User: How does this starting minibinder sit on its target, a SUKH-3 immunity protein from Streptomyces?

Target: MPRLTTPAAIDAWLTEGGWHPGRDVGEDAASEAIAAVVETYRTEGVDIAPSAPAVTFIREHAFVKVLKQADPDDYVEFKPILAFKGQAEDIEELGKSLGTTLFPIGWDTYEGGTFLIDENDRFFYVHWSGNHYLGTGKYAALISLMTDDFKDAEDLYV

Starting design: GRRRIYYKLLKADDDYATLKKFVIVRNDDKVIIEAKEVKLEIADYTFKPVIVKKRQIFKVTKKQ

Computed backbone of the complex, before any changes:
Amino acid sequence: MPRLTTPAAIDAWLTEGGWHPGRDVGEDAASEAIAAVVETYRTEGVDIAPSAPAVTFIREHAFVKVLKQADPDDYVEFKPILAFKGQAEDIEELGKSLGTTLFPIGWDTYEGGTFLIDENDRFFYVHWSGNHYLGTGKYAALISLMTDDFKDAEDLYV
Amino acid sequence: GRRRIYYKLLKADDDYATLKKFVIVRNDDKVIIEAKEVKLEIADYTFKPVIVKKRQIFKVTKKQ
């Protein structure tokens, strides 16, 4: 029975990982995490920069880690990272195909996929097998993720 | 965990397939993924389609 189909259920889920309403890791912690991931992408030859939605999301959710599914080691971690070497070019290509600027805001620790947000508050999931659109806005996106109900990102290419 | 190898087709002509090869190793709670582009002579390999996250990719084995 799916339990994560409403904003309230998503909030309860995030709370298990240390999130709470009004959470803010602070400007210094957020800026440090952003700078670190920007440098990691730069070492692979890709320049990224956070839009306002990315900064807002990171300030509220950074370092929250929650169980994604019933499988015991399948976590979502809201950490801006490069999930595996060689992924940065795929993410850059996706941004170009979408006509948008993407910034990493988390990852799936079991599958190695990266969660990204663009300047229009659209959320994407980049897996080694392909690219997915999760939805616009945090709750639509996290509900999509937790119900395995997401679309092919190609539907949004310009 | 076991090592899994999957291939995503990038392009092909009559003689060659160009693919992105993914080597996926699950070690404890951390996935390690290595990816590289390879070019394979089609006649030398068997390409078995599989579905991963709703997309068709391939497992590839060299013919004996």

Advisor: The structures and binding effects here are all predictions, and none of these binders has been made or tested. The binder's strands gather Y6, F22, I24, I33, V52 and I57 around target W128. Around that patch, binder V31 rests against target Y110, while binder K20 and R55 form salt bridges with target D90 and D152, respectively.

User: Is the K8R design a poorer binder than the start?

Advisor: No, it is predicted to be a better one, and it becomes the parent for further mutations. On the first strand, lysine hydrogen-bonds to the backbone of target S129. Arginine bonds to the backbone of target W128 instead and pairs with target D90. Its broad charged tip probably helps by serving both partners.

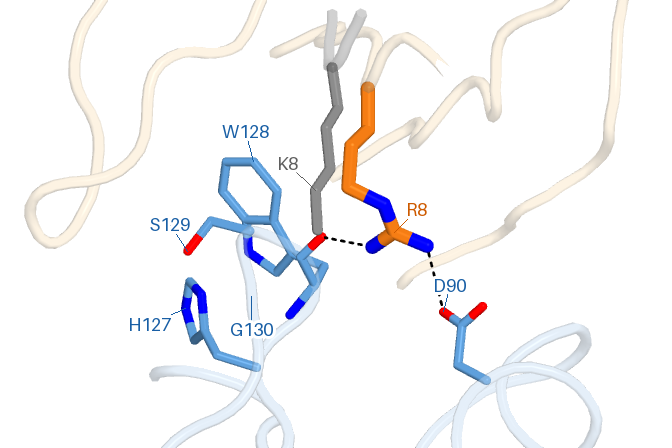
K8R, with the old side chain gray, the new one orange, and target residues including D90, W128 and S129 blue. These views use one predicted model apiece and draw its polar contacts as dashes; the text counts only contacts that most of the models share.

User: How does K20T alter recognition of the target?

Advisor: Predicted recognition worsens sharply, so K20 stays. This second-strand lysine bridges to target E89 and D90 and bonds to the backbone of target G86. Short, neutral threonine presumably cannot replace it, though this design cannot be placed reliably on the target.

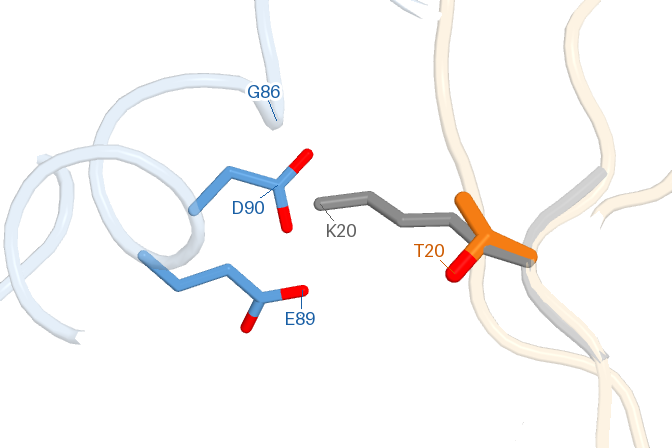
K20T laid onto the parent's pose, beside target G86, E89 and D90.

User: Is D29G worse at binding than the parent?

Advisor: No, it is computed to be about equivalent, and the parent is kept. The loop aspartate only grazes target D73 and T109, and glycine is similarly peripheral, so there seems little to lose.

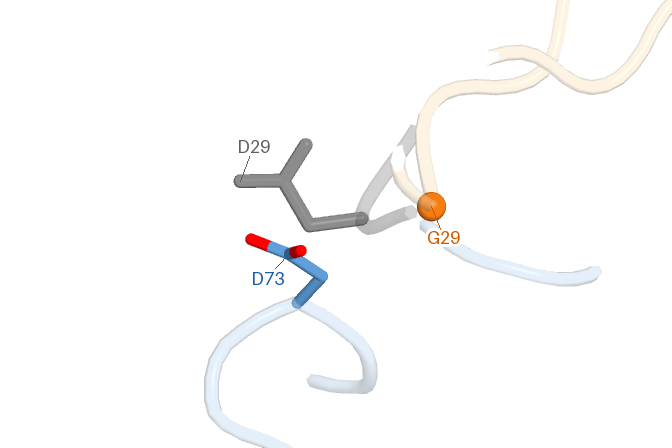
D29G beside target D73.

User: Does D28M make a poorer binder?

Advisor: No, binding is expected to be much the same, and the mutation is not adopted. This loop aspartate merely brushes target P72 and Y110, and methionine finds no lasting partner.

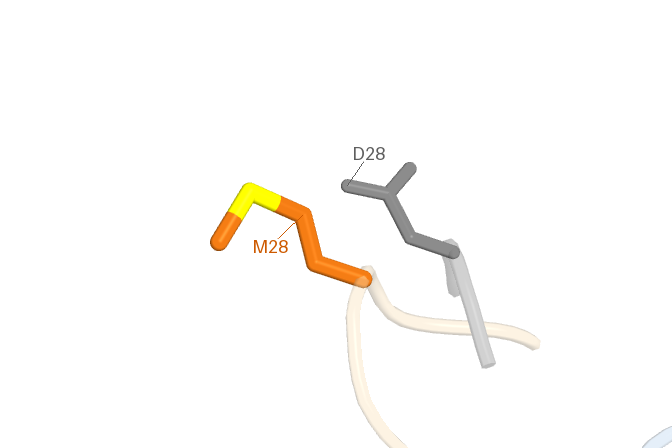
D28M, with no target residue near enough to draw.

User: What does V31A do to recognition?

Advisor: Modelled recognition improves, making this the parent. The third-strand position keeps its backbone hydrogen bond with target T109 but stops leaning on target Y110. Binder K30 and I33 gain packing against target W107 and W128, respectively, while binder R26 loses a salt bridge to target E111. A smaller side chain may let the strand settle more comfortably.

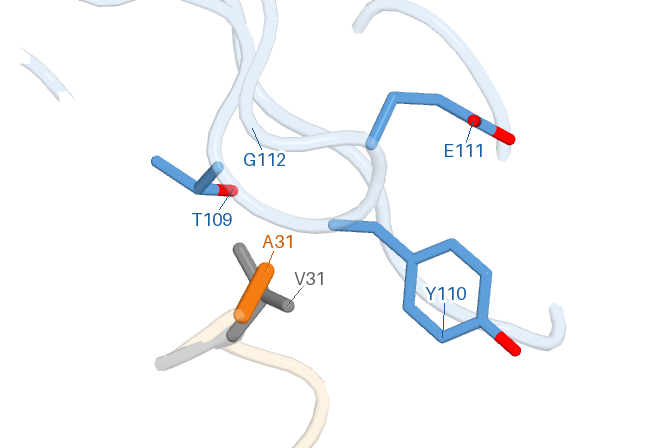
V31A beside target T109, Y110, E111 and G112.

User: Does R55Q bind worse than the parent?

Advisor: Yes, it is predicted to be worse and is dropped. On the fifth strand, glutamine preserves arginine's packing against target S129, G130 and H132 and its bond to the target N131 backbone. It lacks the charge to pair with target D152, which is the likely cost.

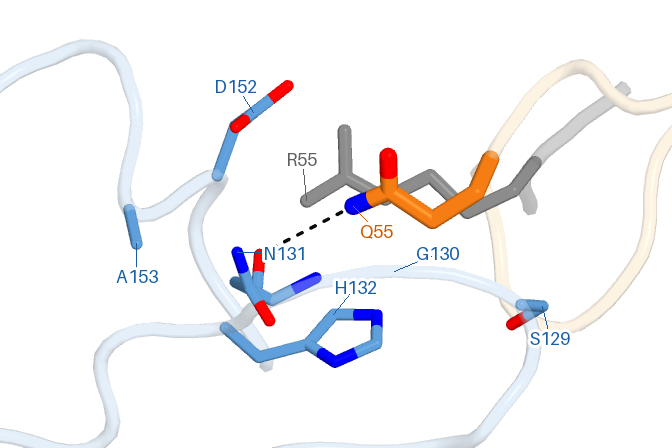
R55Q near target S129, G130, N131, H132 and D152.

User: On the current parent, does D29G give a poorer binder?

Advisor: Yes, this time predicted binding is poorer, so D29 remains. In the parent carrying A31, the aspartate lies against target P72 and Y110 and bonds to the backbone of target D73, despite their like charges. Glycine gives this up. The same mutation apparently matters more once the loop is engaged.

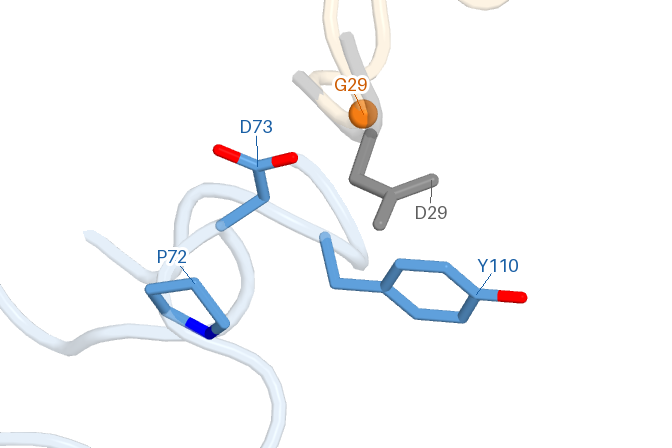
D29G beside target P72, D73 and Y110.

User: How do D28G, E37K, I57V and K63L together alter recognition?

Advisor: Computed recognition improves, and all four carry forward. On the third strand, K37 pairs with target E89, where glutamate had no stable contact. On the fifth, V57 touches target W128 and S129 as isoleucine did. Binder loop positions 28 and 63 stay unengaged, and binder I33 loses contact with target W128. The new charge pair is a plausible contributor, but no mutation is isolated here.

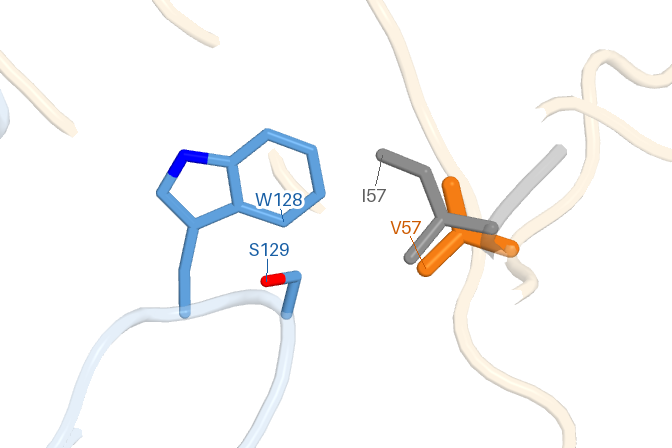
I57V beside target W128 and S129.

User: Is R55K worse at binding than that parent?

Advisor: No, it is expected to be better, and it takes over as parent. Lysine retains the salt bridge to target D152 and the bond to the target N131 backbone, and adds packing against target N131 and H132. Its slimmer tip may fit more snugly while supplying the same charge.

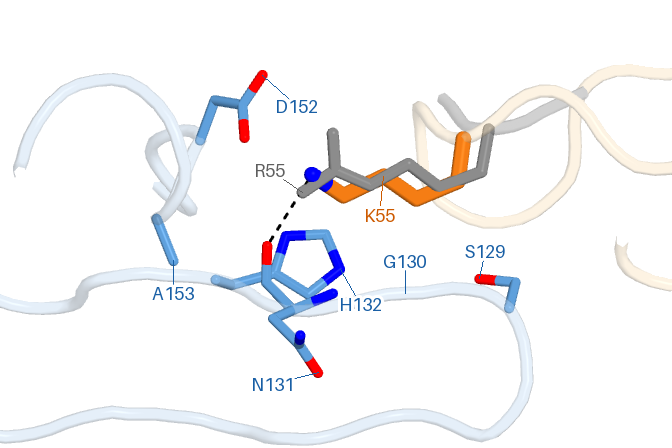
R55K near target N131, H132 and D152.

User: Is K20E a poorer binder?

Advisor: Yes, it is modelled as poorer and is set aside. The lysine's links to target G86, E89 and D90 disappear, and glutamate puts a negative charge near D90. Together with the threonine result, this suggests the site wants a positive partner.

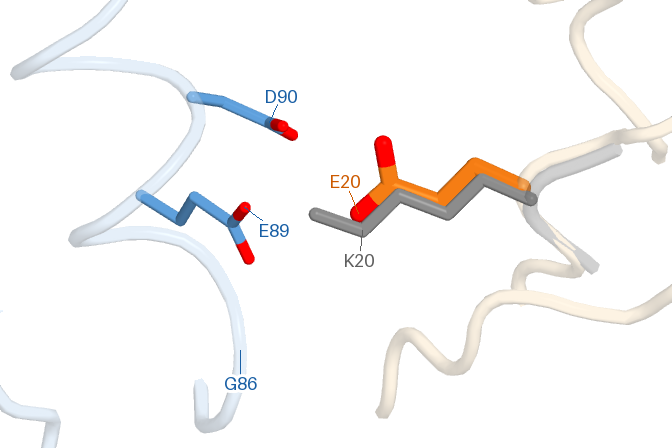
K20E beside target G86, E89 and D90.

User: How does I24Y change recognition?

Advisor: Predicted recognition is far worse, so I24 stays. This second-strand isoleucine sits against target W128, whereas tyrosine bonds to the backbone of target Y110. Binder R26 loses its own bond to that backbone, and binder D29 loses its packing with target P72 and its bond to target D73. The larger ring probably disturbs a close fit.

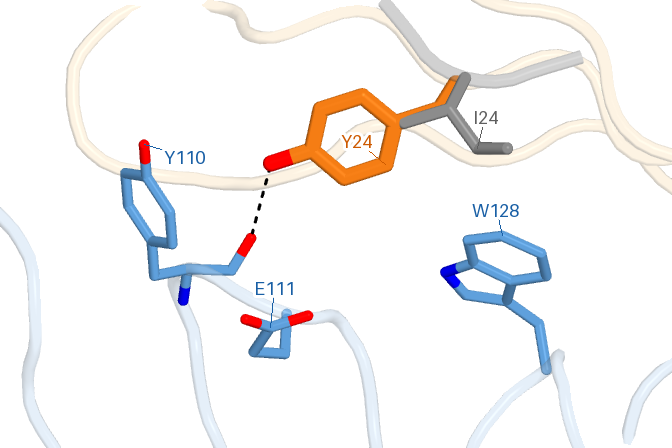
I24Y among target Y110, E111 and W128.

User: Does the design with D29G, E41K, I51T and K53P bind worse?

Advisor: Yes, it is computed to be much worse, and none of these is kept. Glycine again loosens the loop's hold on target P72 and D73. In another loop, proline forfeits K53's packing against target Y125, H127 and F150 and its backbone hydrogen bond to target H132. Binder strand positions 41 and 51 have no lasting contact either way. Other contacts shift too, so the loop losses are plausible causes that cannot be separated.

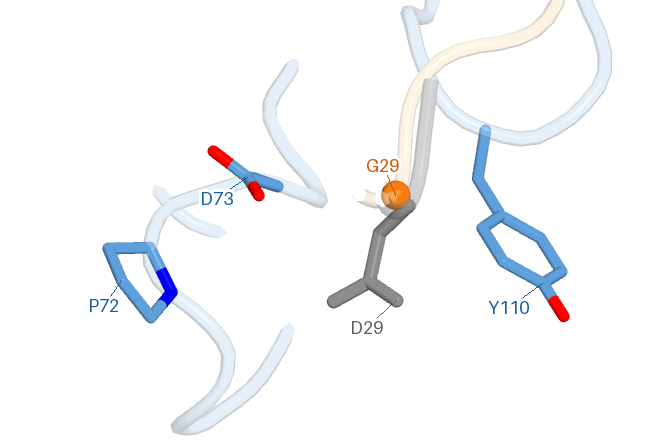
D29G near target P72, D73 and Y110.

User: Is K55S a poorer binder than the parent?

Advisor: Yes, it is predicted to be far poorer, and lysine stays. Serine touches only target S129, giving up target G130, N131, H132 and D152. Glutamine lacked the charge, and serine seems to lack the reach as well.

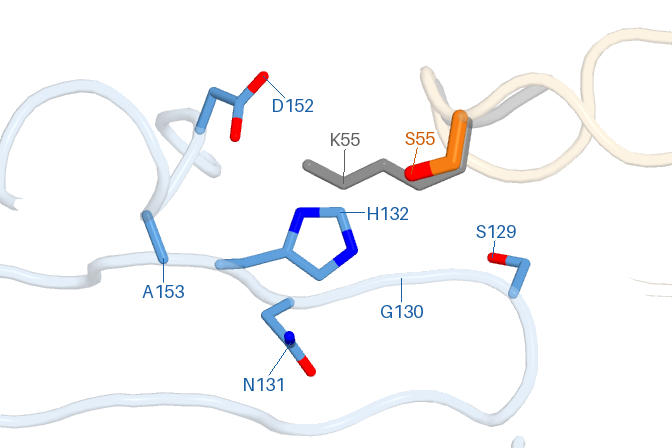
K55S with target S129, G130, N131, H132 and D152.

User: How does K37R affect recognition?

Advisor: Modelled recognition is essentially unchanged, so the parent stands. Both side chains pair with target E89, suggesting that either positive residue serves.

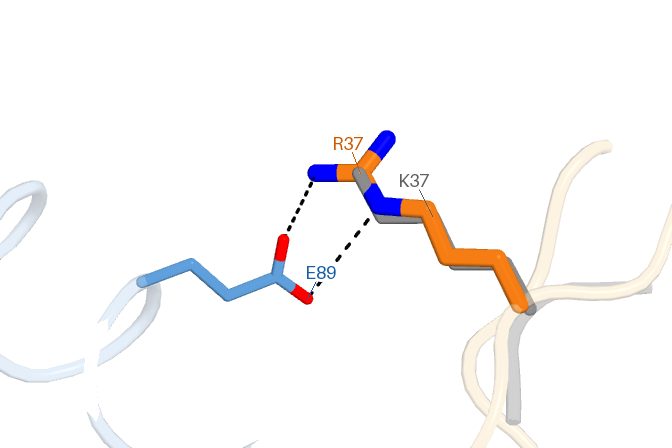
K37R beside target E89.

User: Is R8Y worse at binding?

Advisor: Yes, it is expected to be far worse and is discarded. Neutral tyrosine cannot reproduce arginine's salt bridge to target D90. That may be the reason, but no dependable bound arrangement emerges to show its contacts.

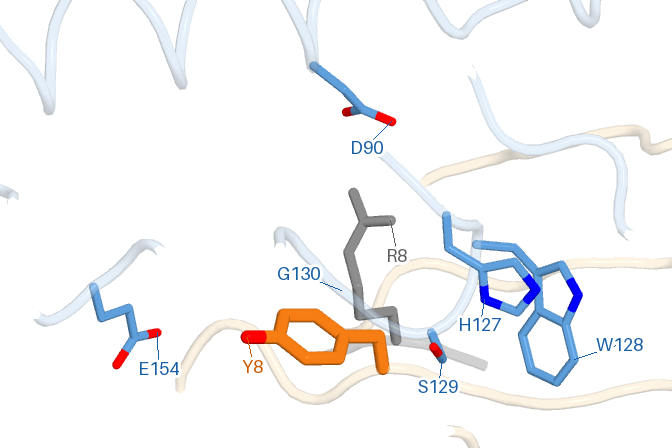
R8Y with target residues including D90, W128 and S129.

User: Does R8W make a poorer binder?

Advisor: Yes, predicted binding is much poorer, so R8 stays. Tryptophan keeps the bond to the target W128 backbone and presses against target D90, W128 and G130, but the salt bridge goes, as do some contacts from binder D29 and A31. Aromatic bulk appears a poor substitute for charge here.

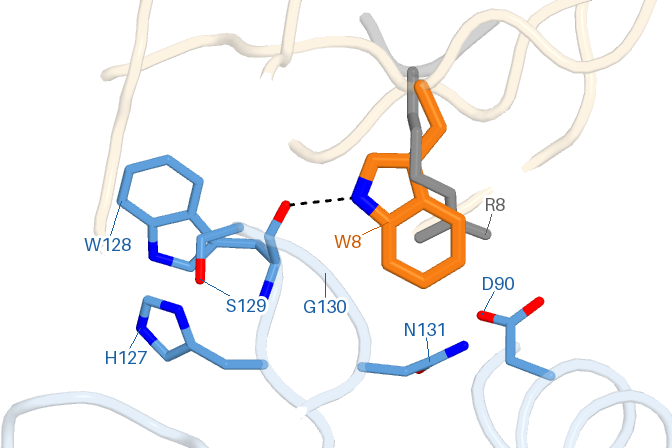
R8W near target D90, W128 and G130.

User: Which design is best overall?

Advisor: The one carrying K8R, D28G, V31A, E37K, R55K, I57V and K63L. It is predicted to bind far better than the start, with a confidently modelled interface.

Final design: GRRRIYYRLLKADDDYATLKKFVIVRNGDKAIIEAKKVKLEIADYTFKPVIVKKKQVFKVTKLQ

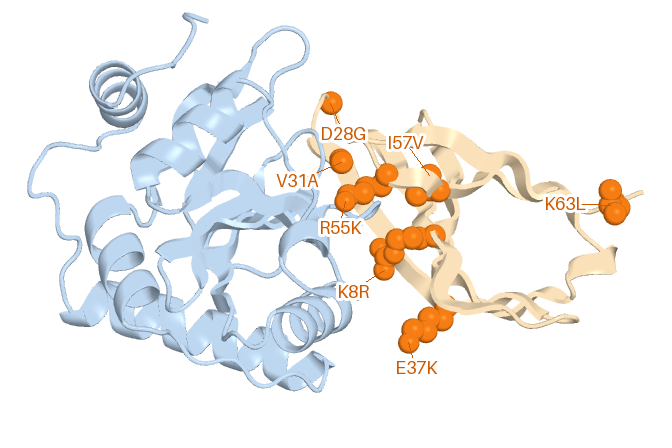
The whole final complex, with the target pale blue, the binder pale orange, and side chains that differ from the start as orange spheres.

User: What does this target want from a binder?

Advisor: The predictions favor a hydrophobic patch bordered by positive charges. Binder Y6, F22, I24, V52 and V57 cover target W128, while binder F22, I33 and A35 meet target F84. Around them, the preferred binder residues are arginine at 8 for target D90, lysine at 20 for target E89 and D90, lysine or arginine at 37 for target E89, and lysine at 55 for target D152.

They also favor a small alanine at binder position 31, whose backbone pairs with target T109, and keeping binder D29 once its loop is engaged. Binder K53 looks worth retaining, though it is never changed alone. They disfavor aromatic rings at binder position 8, tyrosine at 24, short or acidic residues at 20, and neutral ones at 55.